The target is tRNA pseudouridine synthase from Flavobacteriaceae.

Target sequence: MACPEEVDLNHRLKTNKLRYFIELSYNGKNYHGWQIQPNAISIQEVLEQVLTTLLRTRIGVVGAGRTDAGVHATQIFAHFDSENSLDEKEFVYKLNSILPKTIVVANVSSV

Starting antibody Fv, with each chain numbered sequentially: VH: EVKLLESGGGLVQPGGSQKLSCAASGFDFHLLFMSWVRQAPGKGLEWIGEIDPNGTLTNYTPSLKDKFIISRDNAKNTLYLQMSKVRSEDTALYYCARTGRYGLAYWGQGTTLTVSS VL: DIVMTQAAFSNPVTLGTSASISCRSSKSLVDFKGKTYLYWYLQKPGQSPQLLIYQNSNRFSGVPDRFSSSGSGTDFTLRISRVEAEDVGVYYCAQDLYLPYTFGGGTKLEIK

Here is the predicted structure of the unmutated complex.
């Protein structure tokens, strides 16, 4: 149950800004790269919207690196900033429940 | 060529139920959040809510939360808005829109719901 | 909820001159990284809304450069240089920094 709990989190705490790294992989067939393009769907657009929904405020994401993990998958490292601390394992679970099945988050970790 | 086409409007009696549809084409529907927005006659735009790509999570404008249910069928590239116990103030033009970093960049033509006895 | 406030009518303008449409938000639309999440939409008579400006400073694809947006924090202005007859309609500001997403009440552009 994400929505009511996310609203309650916004009212409870104000914390220092925290940077999180996120490690994800995706099947490139469905996407036109990382960067947001007006007429194409990108990983950045999808991830930003999922993060925004979960954190109930607009979240920008910055790519930090990319590797090709073989013919069928690409691995990406990115970071975002959050005003609230996250339970990293629970957040990975929430992300994967909402993201399209072609994107998998392996890890979220604080810096 | 992103296309969104709403349907299912029409005349409904107060207290009734209605389900609106939005057929999507020209993009990979299953990858994106989708929104519903309404516009009462002569009034402005009101965001109703959104649904995630998998249909796992919905968000609504709080005052509308108990009146509307957003769902999707990715096999049919279709977004839905289920309305219950409609009142005259629910008379409006209902739009579906693609939700993204650019805001609501792509809109359908809308379908009109008229609530009248 | 973030309240977006607009006057219902602009000052009437003569074709070929400039128009300005104001929008005020009840809370800053600037995130902690300095990005502004303010959007402008135009709804021409009988049409669906169309996106003009995203994130305050960017014109959406196909939007003429006579449209621009300025301001920061809570006060924003859409400026239309060389107003044309096809610019007639209702202009909405909107925000997507916080859920729920909200629109202003709309400002109707009037031609003298």
């Amino acid at each position: 149950m994400a929505c009511p709990e996310e609203v309650d989190l916004n009212h409870r705490l104000k914390t220092n800004k925290l940077r999180y790294f996120i490690e994800l992989s995706y099947n490139g067939k469905n996407y036109h790269g990382w960067q947001i393009q007006p007429n194409a769907i990108s990983i950045q657009e999808v991830l930003e919207q999922v993060l925004t929904t979960l954190l109930r405020t607009r979240i920008g994401v910055v790519g930090a690196g990319r590797t090709d993990a073989g013919v069928h998958a690409t691995q990406i490292f990115a970071h975002f900033d959050s005003e609230n601390s996250l339970d990293e394992k629970e957040f990975v679970y929430k992300l994967n429940s909402i993201l399209p099945k072609t994107i998998v988050v392996a890890n979220v970790s604080s810096v | 060529e992103v296309k969104l086409l709403e349907s299912g409007g029409g005349l409904v009696q107060p207290g009734g139920s209605q389900k609106l549809s939005c057929a999507a084409s020209g993009f990979d529907f299953h990858l994106l959040f989708m929104s519903w927005v309404r516009q009462a006659p002569g009034k402005g735009l009101e965001w109703i809510g959104e649904i995630d790509p998998n249909g796992t999570l919905t968000n609504y404008t709080p005052s509308l939360k108990d009146k509307f249910i957003i769902s999707r069928d990715n096999a049919k590239n279709t977004l839905y808005l289920q309305m219950s116990k409609v009142r005259s103030e629910d008379t409006a033009l209902y739009y579906c829109a693609r939700t993204g970093r650019y805001g609501l960049a792509y809109w359908g033509q809308g379908t009109t719901l008229t609530v009248s006895s | 909820d973030i309240v977006m406030t607009q006057a219902a009518f602009s000052n009437p303008v003569t074709l070929g001159t400039s128009a300005s449409i104001s929008c005020r938000s009840s809370k800053s639309l600037v995130d902690f990284k300095g990005k502004t999440y303010l959007y402008w939409y135009l709804q021409k008579p009988g049409q669906s809304p169309q996106l003009l400006i995203y994130q305050n400073s960017n014109r959406f694809s196909g939007v003429p450069d006579r449209f621009s947006s300025s301001g920061s924090g809570t006060d924003f202005t859409l400026r239309i240089s060389r107003v044309e007859a096809e610019d007639v309609g209702v202009y909405y500001c909107a925000q997507d920094l916080y859920l729920p997403y909200t629109f202003g009440g709309g400002t109707k552009l009037e031609i003298k």

Every structure and effect described here is computed from models of the binding interface, and none is measured.

## Mutant 1

What do heavy Y106S in CDR-H3 and light Y101I in CDR-L3 do to the starting design?

Result: The pair is predicted to be harmful. Neither antibody can be placed reliably on the target, so contacts offer no explanation. The starting design remains the parent sequence.

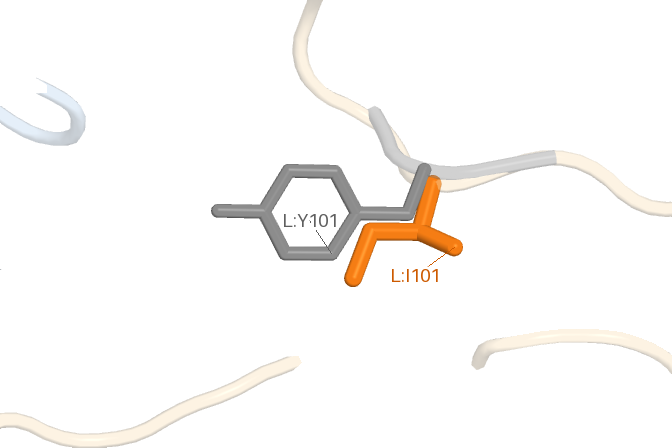
Light Y101I, with the old binder laid onto the new pose, shows the old side chain in gray and the new in orange; target residues, blue in close-ups, are too distant to draw. Dashes in these pictures mark polar contacts in a single prediction; the text goes by what most predictions agree on, which may be fewer bonds.

## Mutant 2

What happens with heavy R101Y (CDR-H3), light F32L (CDR-L1) and light Y98K (CDR-L3)?

Result: These mutations are predicted to be very helpful and enter the parent sequence. A well-defined pose emerges. Heavy Tyr101 rests against target Ile36 and Glu45, its backbone hydrogen-bonding to the latter, while light Leu32 meets target Lys17. Light Lys98 hydrogen-bonds to target Thr57 and forms a salt bridge with target Glu83, which neutral tyrosine cannot do. Any of the mutations may contribute.

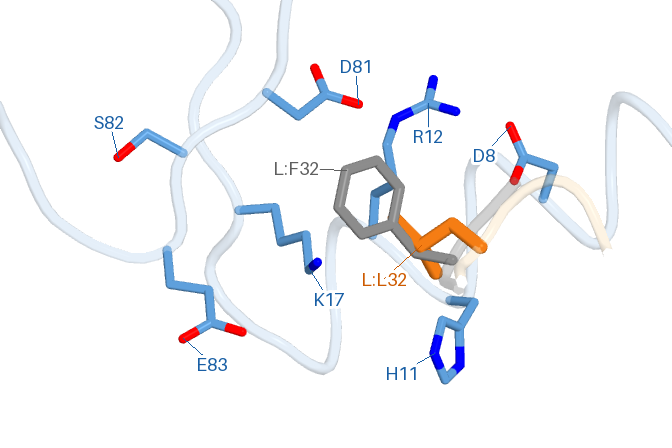
Light F32L is shown with target Lys17, Asp81, Ser82 and Glu83.

## Mutant 3

How does heavy T56V (CDR-H2) fare with light K33N and Y37Q (CDR-L1) and light L99Y (CDR-L3)?

Result: Predicted to be helpful, this set is carried forward. At light 33, a lysine close to the similarly charged target Arg19 gives way to an asparagine that hydrogen-bonds to the target Gly60 backbone, plausibly easing repulsion. Light Gln37 adds a hydrogen bond to target Arg58. Light Tyr99 extends its packing to target Thr52 but loses leucine's backbone bond to target Arg56. Heavy Val56, lacking a hydroxyl, gives up the bond to the target Ser97 backbone.

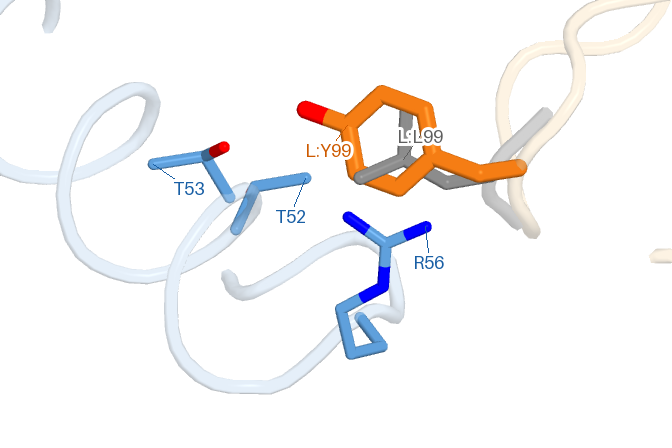
Light L99Y is shown with target Thr52, Thr53 and Arg56.

## Mutant 4

What follows from heavy F33R (CDR-H1) and Y101F, together with light L32F and K98E?

Result: The combination is predicted to be harmful, so the parent sequence stands. Light Glu98 loses the salt bridge to target Glu83, as expected from reversing the charge. Packing also thins: heavy Arg33 loses target Val50 and Thr53, heavy Phe101 no longer lies against target Glu45, and light Phe32 keeps only a backbone bond to target Lys17. These costs cannot be separated.

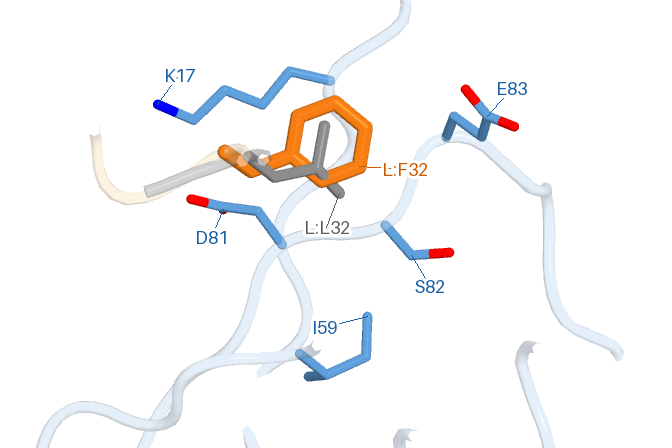
Light L32F appears beside target Lys17, Ile59, Asp81, Ser82 and Glu83.

## Mutant 5

What is the effect of heavy N59Y in CDR-H2 and heavy Y102S in CDR-H3?

Result: This pair is predicted to be harmful and is dropped. Heavy Tyr59 leans on target Arg56 but lacks asparagine's hydrogen bonds to target Thr53 and Arg56, suggesting that a small amide suits this polar spot. Heavy Ser102 also loses tyrosine's contact with target Ile36, Gln37 and Pro38, though whether that matters is unclear.

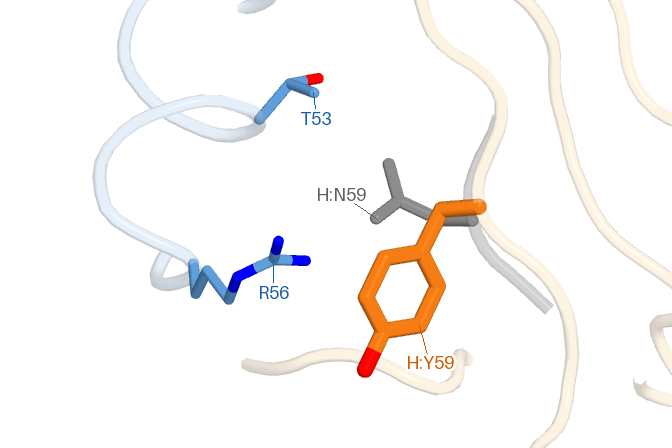
Heavy N59Y is drawn with target Thr53 and Arg56.

## Mutant 6

How does the design respond to heavy G100K in CDR-H3 and light N33S?

Result: The change is predicted to be harmful, leaving the parent sequence as it is. Heavy Lys100, like the glycine it replaces, only grazes the target, and neighboring heavy Tyr101 loses its packing and backbone bond to target Glu45. The added bulk may disturb the loop. Light Ser33, meanwhile, lacks the hydrogen bond to target Gly60.

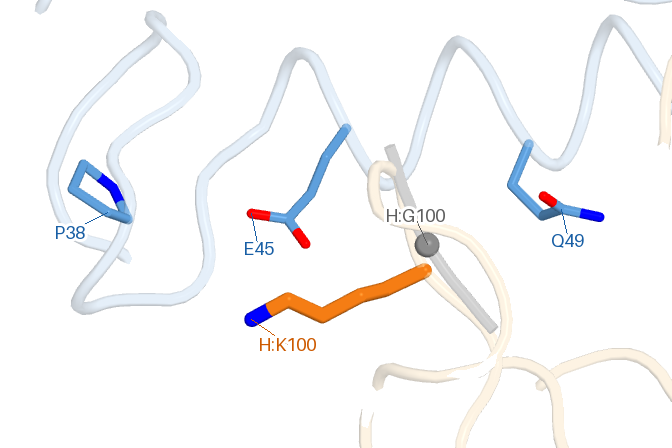
Heavy G100K is shown with target Pro38, Glu45 and Gln49.

## Mutant 7

What comes of heavy L31S (CDR-H1), heavy D52R (CDR-H2), light L32F and light Q55E (CDR-L2)?

Result: The set is predicted to be very harmful and is discarded. The antibody no longer has a reliable placement. In the parent sequence, heavy Leu31 nestles against target Tyr31, Ile41 and Pro100, and heavy Asp52 against target Ile98. A small serine and a long, charged arginine may suit those nonpolar surfaces poorly, but there are no new contacts to check.

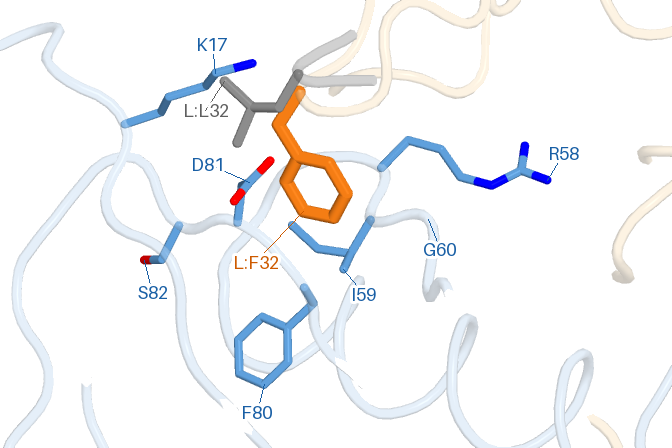
Light L32F, with the mutant laid onto the earlier pose, is shown near target Lys17, Arg58, Asp81 and Ser82.

## Mutant 8

What do heavy D28S in CDR-H1 and heavy P53L in CDR-H2 do?

Result: Together they are predicted to be helpful, and both join the parent sequence. Heavy 28 stays at the fringe near target Ile41, and heavy Leu53 touches target Pro100 as proline does. Elsewhere, the heavy Thr99 backbone gains a hydrogen bond to target Gln49, while heavy Asn54 loses its bonds to target Ser97 and Leu99. This exchange does not clearly explain the gain.

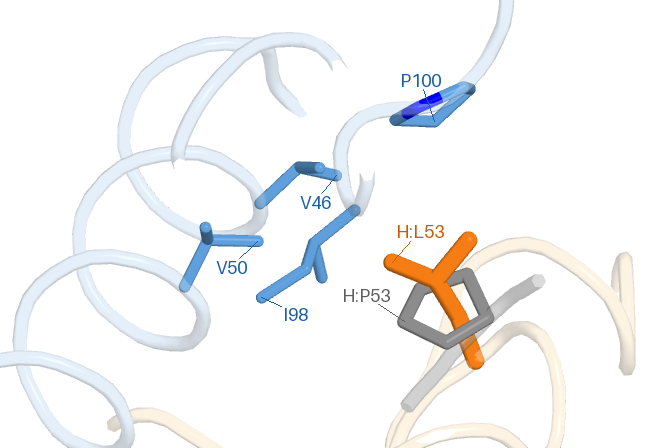
Heavy P53L appears with target Val46, Val50, Ile98 and Pro100.

## Mutant 9

What if heavy G100K comes with heavy Y101L and light Q55D?

Result: This mutant is predicted to be harmful and is set aside. Heavy Lys100 now forms a salt bridge with target Glu45, and light 55 still only brushes target Arg58. Heavy Leu101 finds new neighbors, including target Glu48 and Gln49, but loses target Ile36 and the backbone bond to target Glu45. Those losses may outweigh the new charge pair.

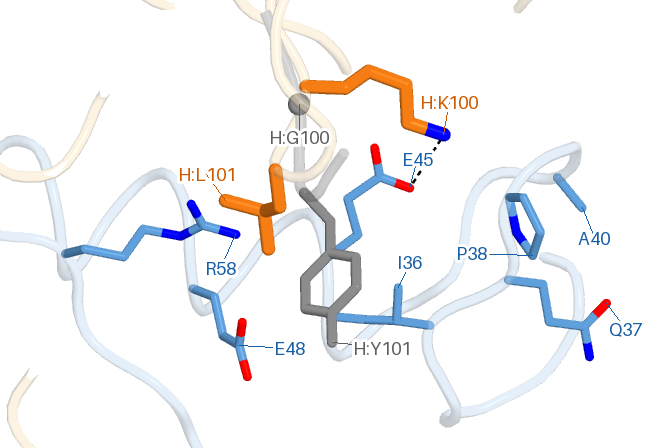
Heavy Y101L and G100K are shown with target Ile36, Glu45, Glu48 and Arg58.

## Mutant 10

How do heavy L31M, Y101L and Y102V fare together?

Result: They are predicted to be very harmful, and none is kept. Heavy Met31 loses target Pro100, heavy Leu101 again lacks the backbone bond to target Glu45, and heavy Val102 makes no lasting contact. Removing both aromatic rings probably leaves target Ile36 to Pro38 poorly covered, although the methionine may share the blame.

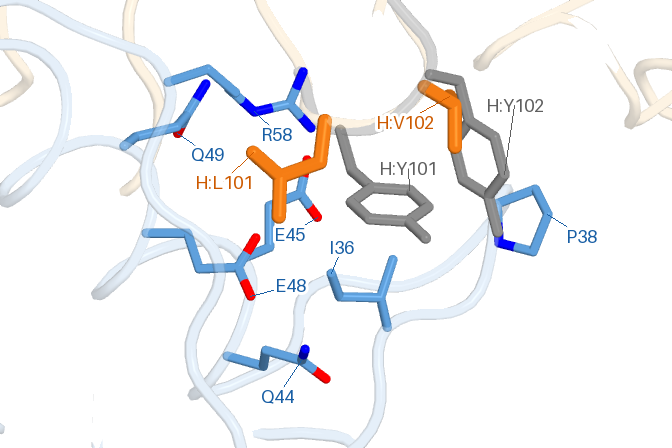
Heavy Y101L and Y102V are drawn with target Ile36, Pro38, Glu45 and Glu48.

## Mutant 11

What happens when heavy L57I (CDR-H2) joins light N33G, Y99R and Y101S?

Result: The parent sequence stays, because this set is predicted to be harmful. Heavy Ile57 adds contact with target Thr53 and Leu54, but light Gly33 and Ser101 fall out of steady contact. Light Arg99 bonds to target Arg56 through its backbone while giving up tyrosine's packing and hydrogen bond to target Thr53. The light-chain losses may dominate.

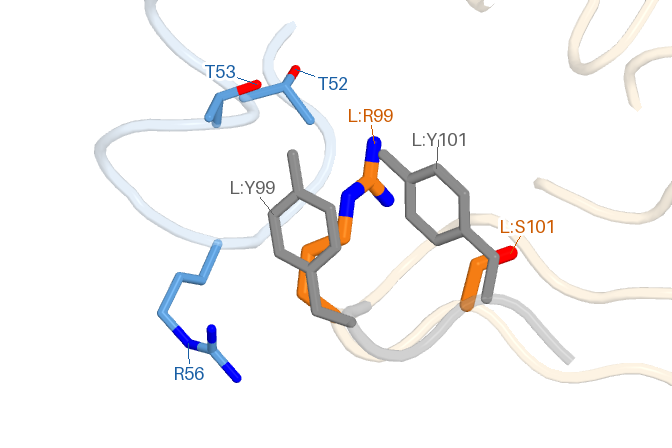
Light Y99R and Y101S appear beside target Thr52, Thr53 and Arg56.

## Mutant 12

What is the effect of heavy L31D and N59D with light L32Y and D96P (CDR-L3)?

Result: Predicted to be harmful, these mutations are left behind. Heavy Asp59 gains a salt bridge to target Arg56, and light Tyr32 a hydrogen bond to target Glu83. However, the salt bridges from light Asp96 to target Arg58 and from light Lys98 to target Glu83 disappear. Heavy Asp31 also loses target Tyr31 and Pro100, a patch that probably prefers a hydrophobic partner.

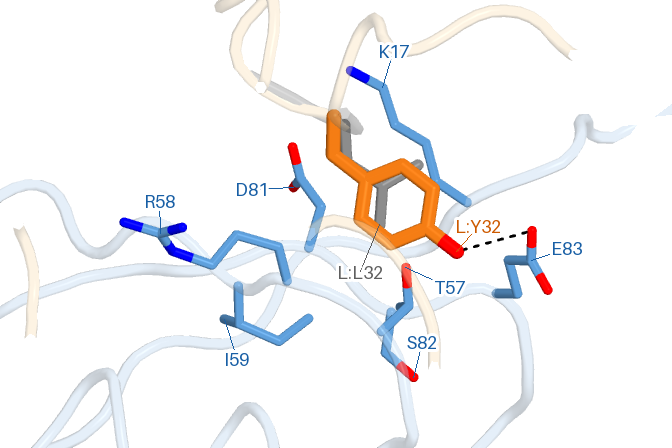
Light L32Y is shown with target Lys17, Thr57, Ile59 and Glu83.

## Mutant 13

How does the design respond to heavy L32Y (CDR-H1), F33A and Y102Q?

Result: The trio is predicted to be helpful and is adopted into the parent sequence. The mutated sites do not explain why: heavy Tyr32 keeps target Ile41, heavy Ala33 retains only target Gln49, and heavy Gln102 merely skims target Pro38. Elsewhere, heavy Asn54 gains a bond to the target Ser97 backbone and contact with target Ile98, and heavy Leu57 reaches target Thr53. CDR-H2 may be settling closer.

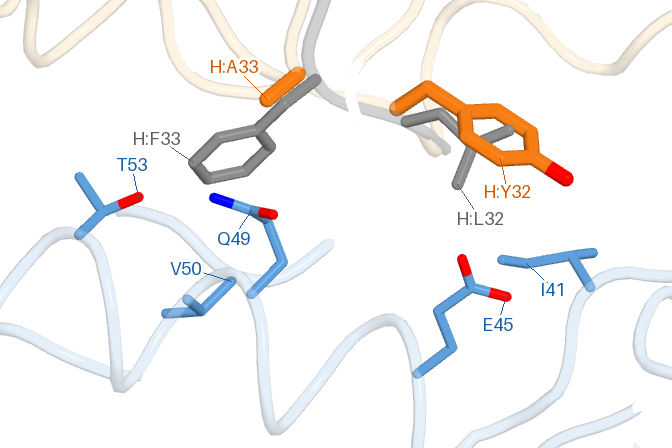
Heavy F33A and L32Y are drawn with target Ile41, Gln49, Val50 and Thr53.

## Mutant 14

What follows from restoring starting residues through heavy L53P, heavy Y101R and light N33K?

Result: The reversal is predicted to be very harmful and is not kept. Heavy Pro53 loses target Pro100. Heavy Arg101 forms a salt bridge with target Glu48 but abandons target Ile36, Gln37 and Pro38. Light Lys33 pairs with target Asp81, yet loses the bond to target Gly60 and again approaches target Arg19. The new salt bridges apparently cannot offset lost packing and renewed repulsion.

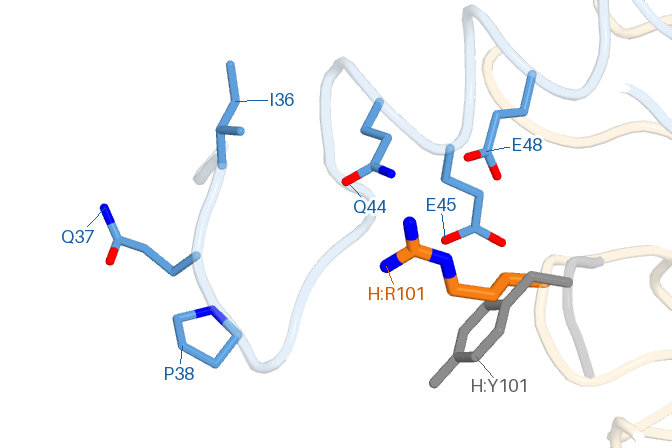
Heavy Y101R appears with target Ile36, Gln37, Pro38, Glu45 and Glu48.

## Mutant 15

What do heavy A33P and light N33Q do?

Result: The pair is predicted to be harmless, making about no difference, and the parent sequence is retained. Heavy Pro33 contacts target Gln49 as alanine does. Light Gln33 stays against target Gly60 without the hydrogen bond, which suggests that this bond is dispensable.

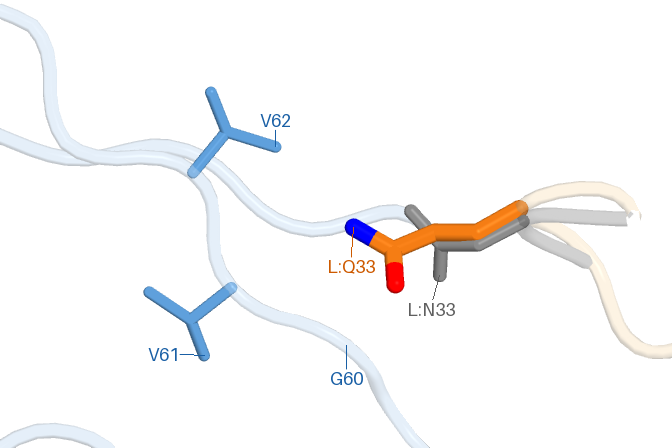
Light N33Q is shown with target Gly60, Val61 and Val62.

## What the predictions favor

Mutant 13, which also carries the mutations of mutants 2, 3 and 8, is the best design and is predicted to be far better than the start.

Final sequence: VH: EVKLLESGGGLVQPGGSQKLSCAASGFSFHLYAMSWVRQAPGKGLEWIGEIDLNGVLTNYTPSLKDKFIISRDNAKNTLYLQMSKVRSEDTALYYCARTGYQGLAYWGQGTTLTVSS VL: DIVMTQAAFSNPVTLGTSASISCRSSKSLVDLNGKTQLYWYLQKPGQSPQLLIYQNSNRFSGVPDRFSSSGSGTDFTLRISRVEAEDVGVYYCAQDLKYPYTFGGGTKLEIK

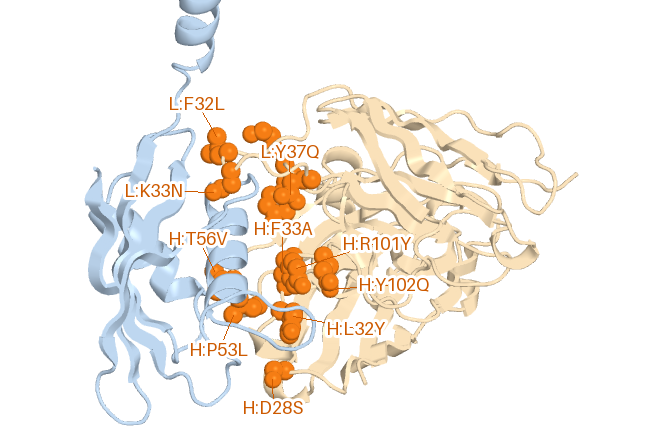
The final complex shows the target in pale blue and the binder in pale orange, with side chains that differ from the start as orange spheres.

Because mutations always come in groups, preferences at single positions are inferences. On the heavy chain, the predictions favor tyrosine at 101 against target Ile36 to Pro38 and Glu45, and hydrophobic leucines at 31 and 53 around target Pro100. Heavy Asp52, Asn54 and Leu57 cover target Ile98, and the heavy Asn59 amide bonds to target Arg56. A compact residue suffices at heavy 33, and heavy 102 need not be aromatic.

On the light chain, they favor complementary charges, with Asp96 facing target Arg58 and Lys98 facing target Glu83. They also favor light Leu32 against target Lys17 and Asp81 to Glu83, a neutral amide at light 33 beside target Gly60, and light Tyr99 across target Thr53 and Arg56.

The predictions argue against positive charge near target Arg19, lysine at heavy 100, small polar residues at heavy 31, and new salt bridges that come at the cost of established packing.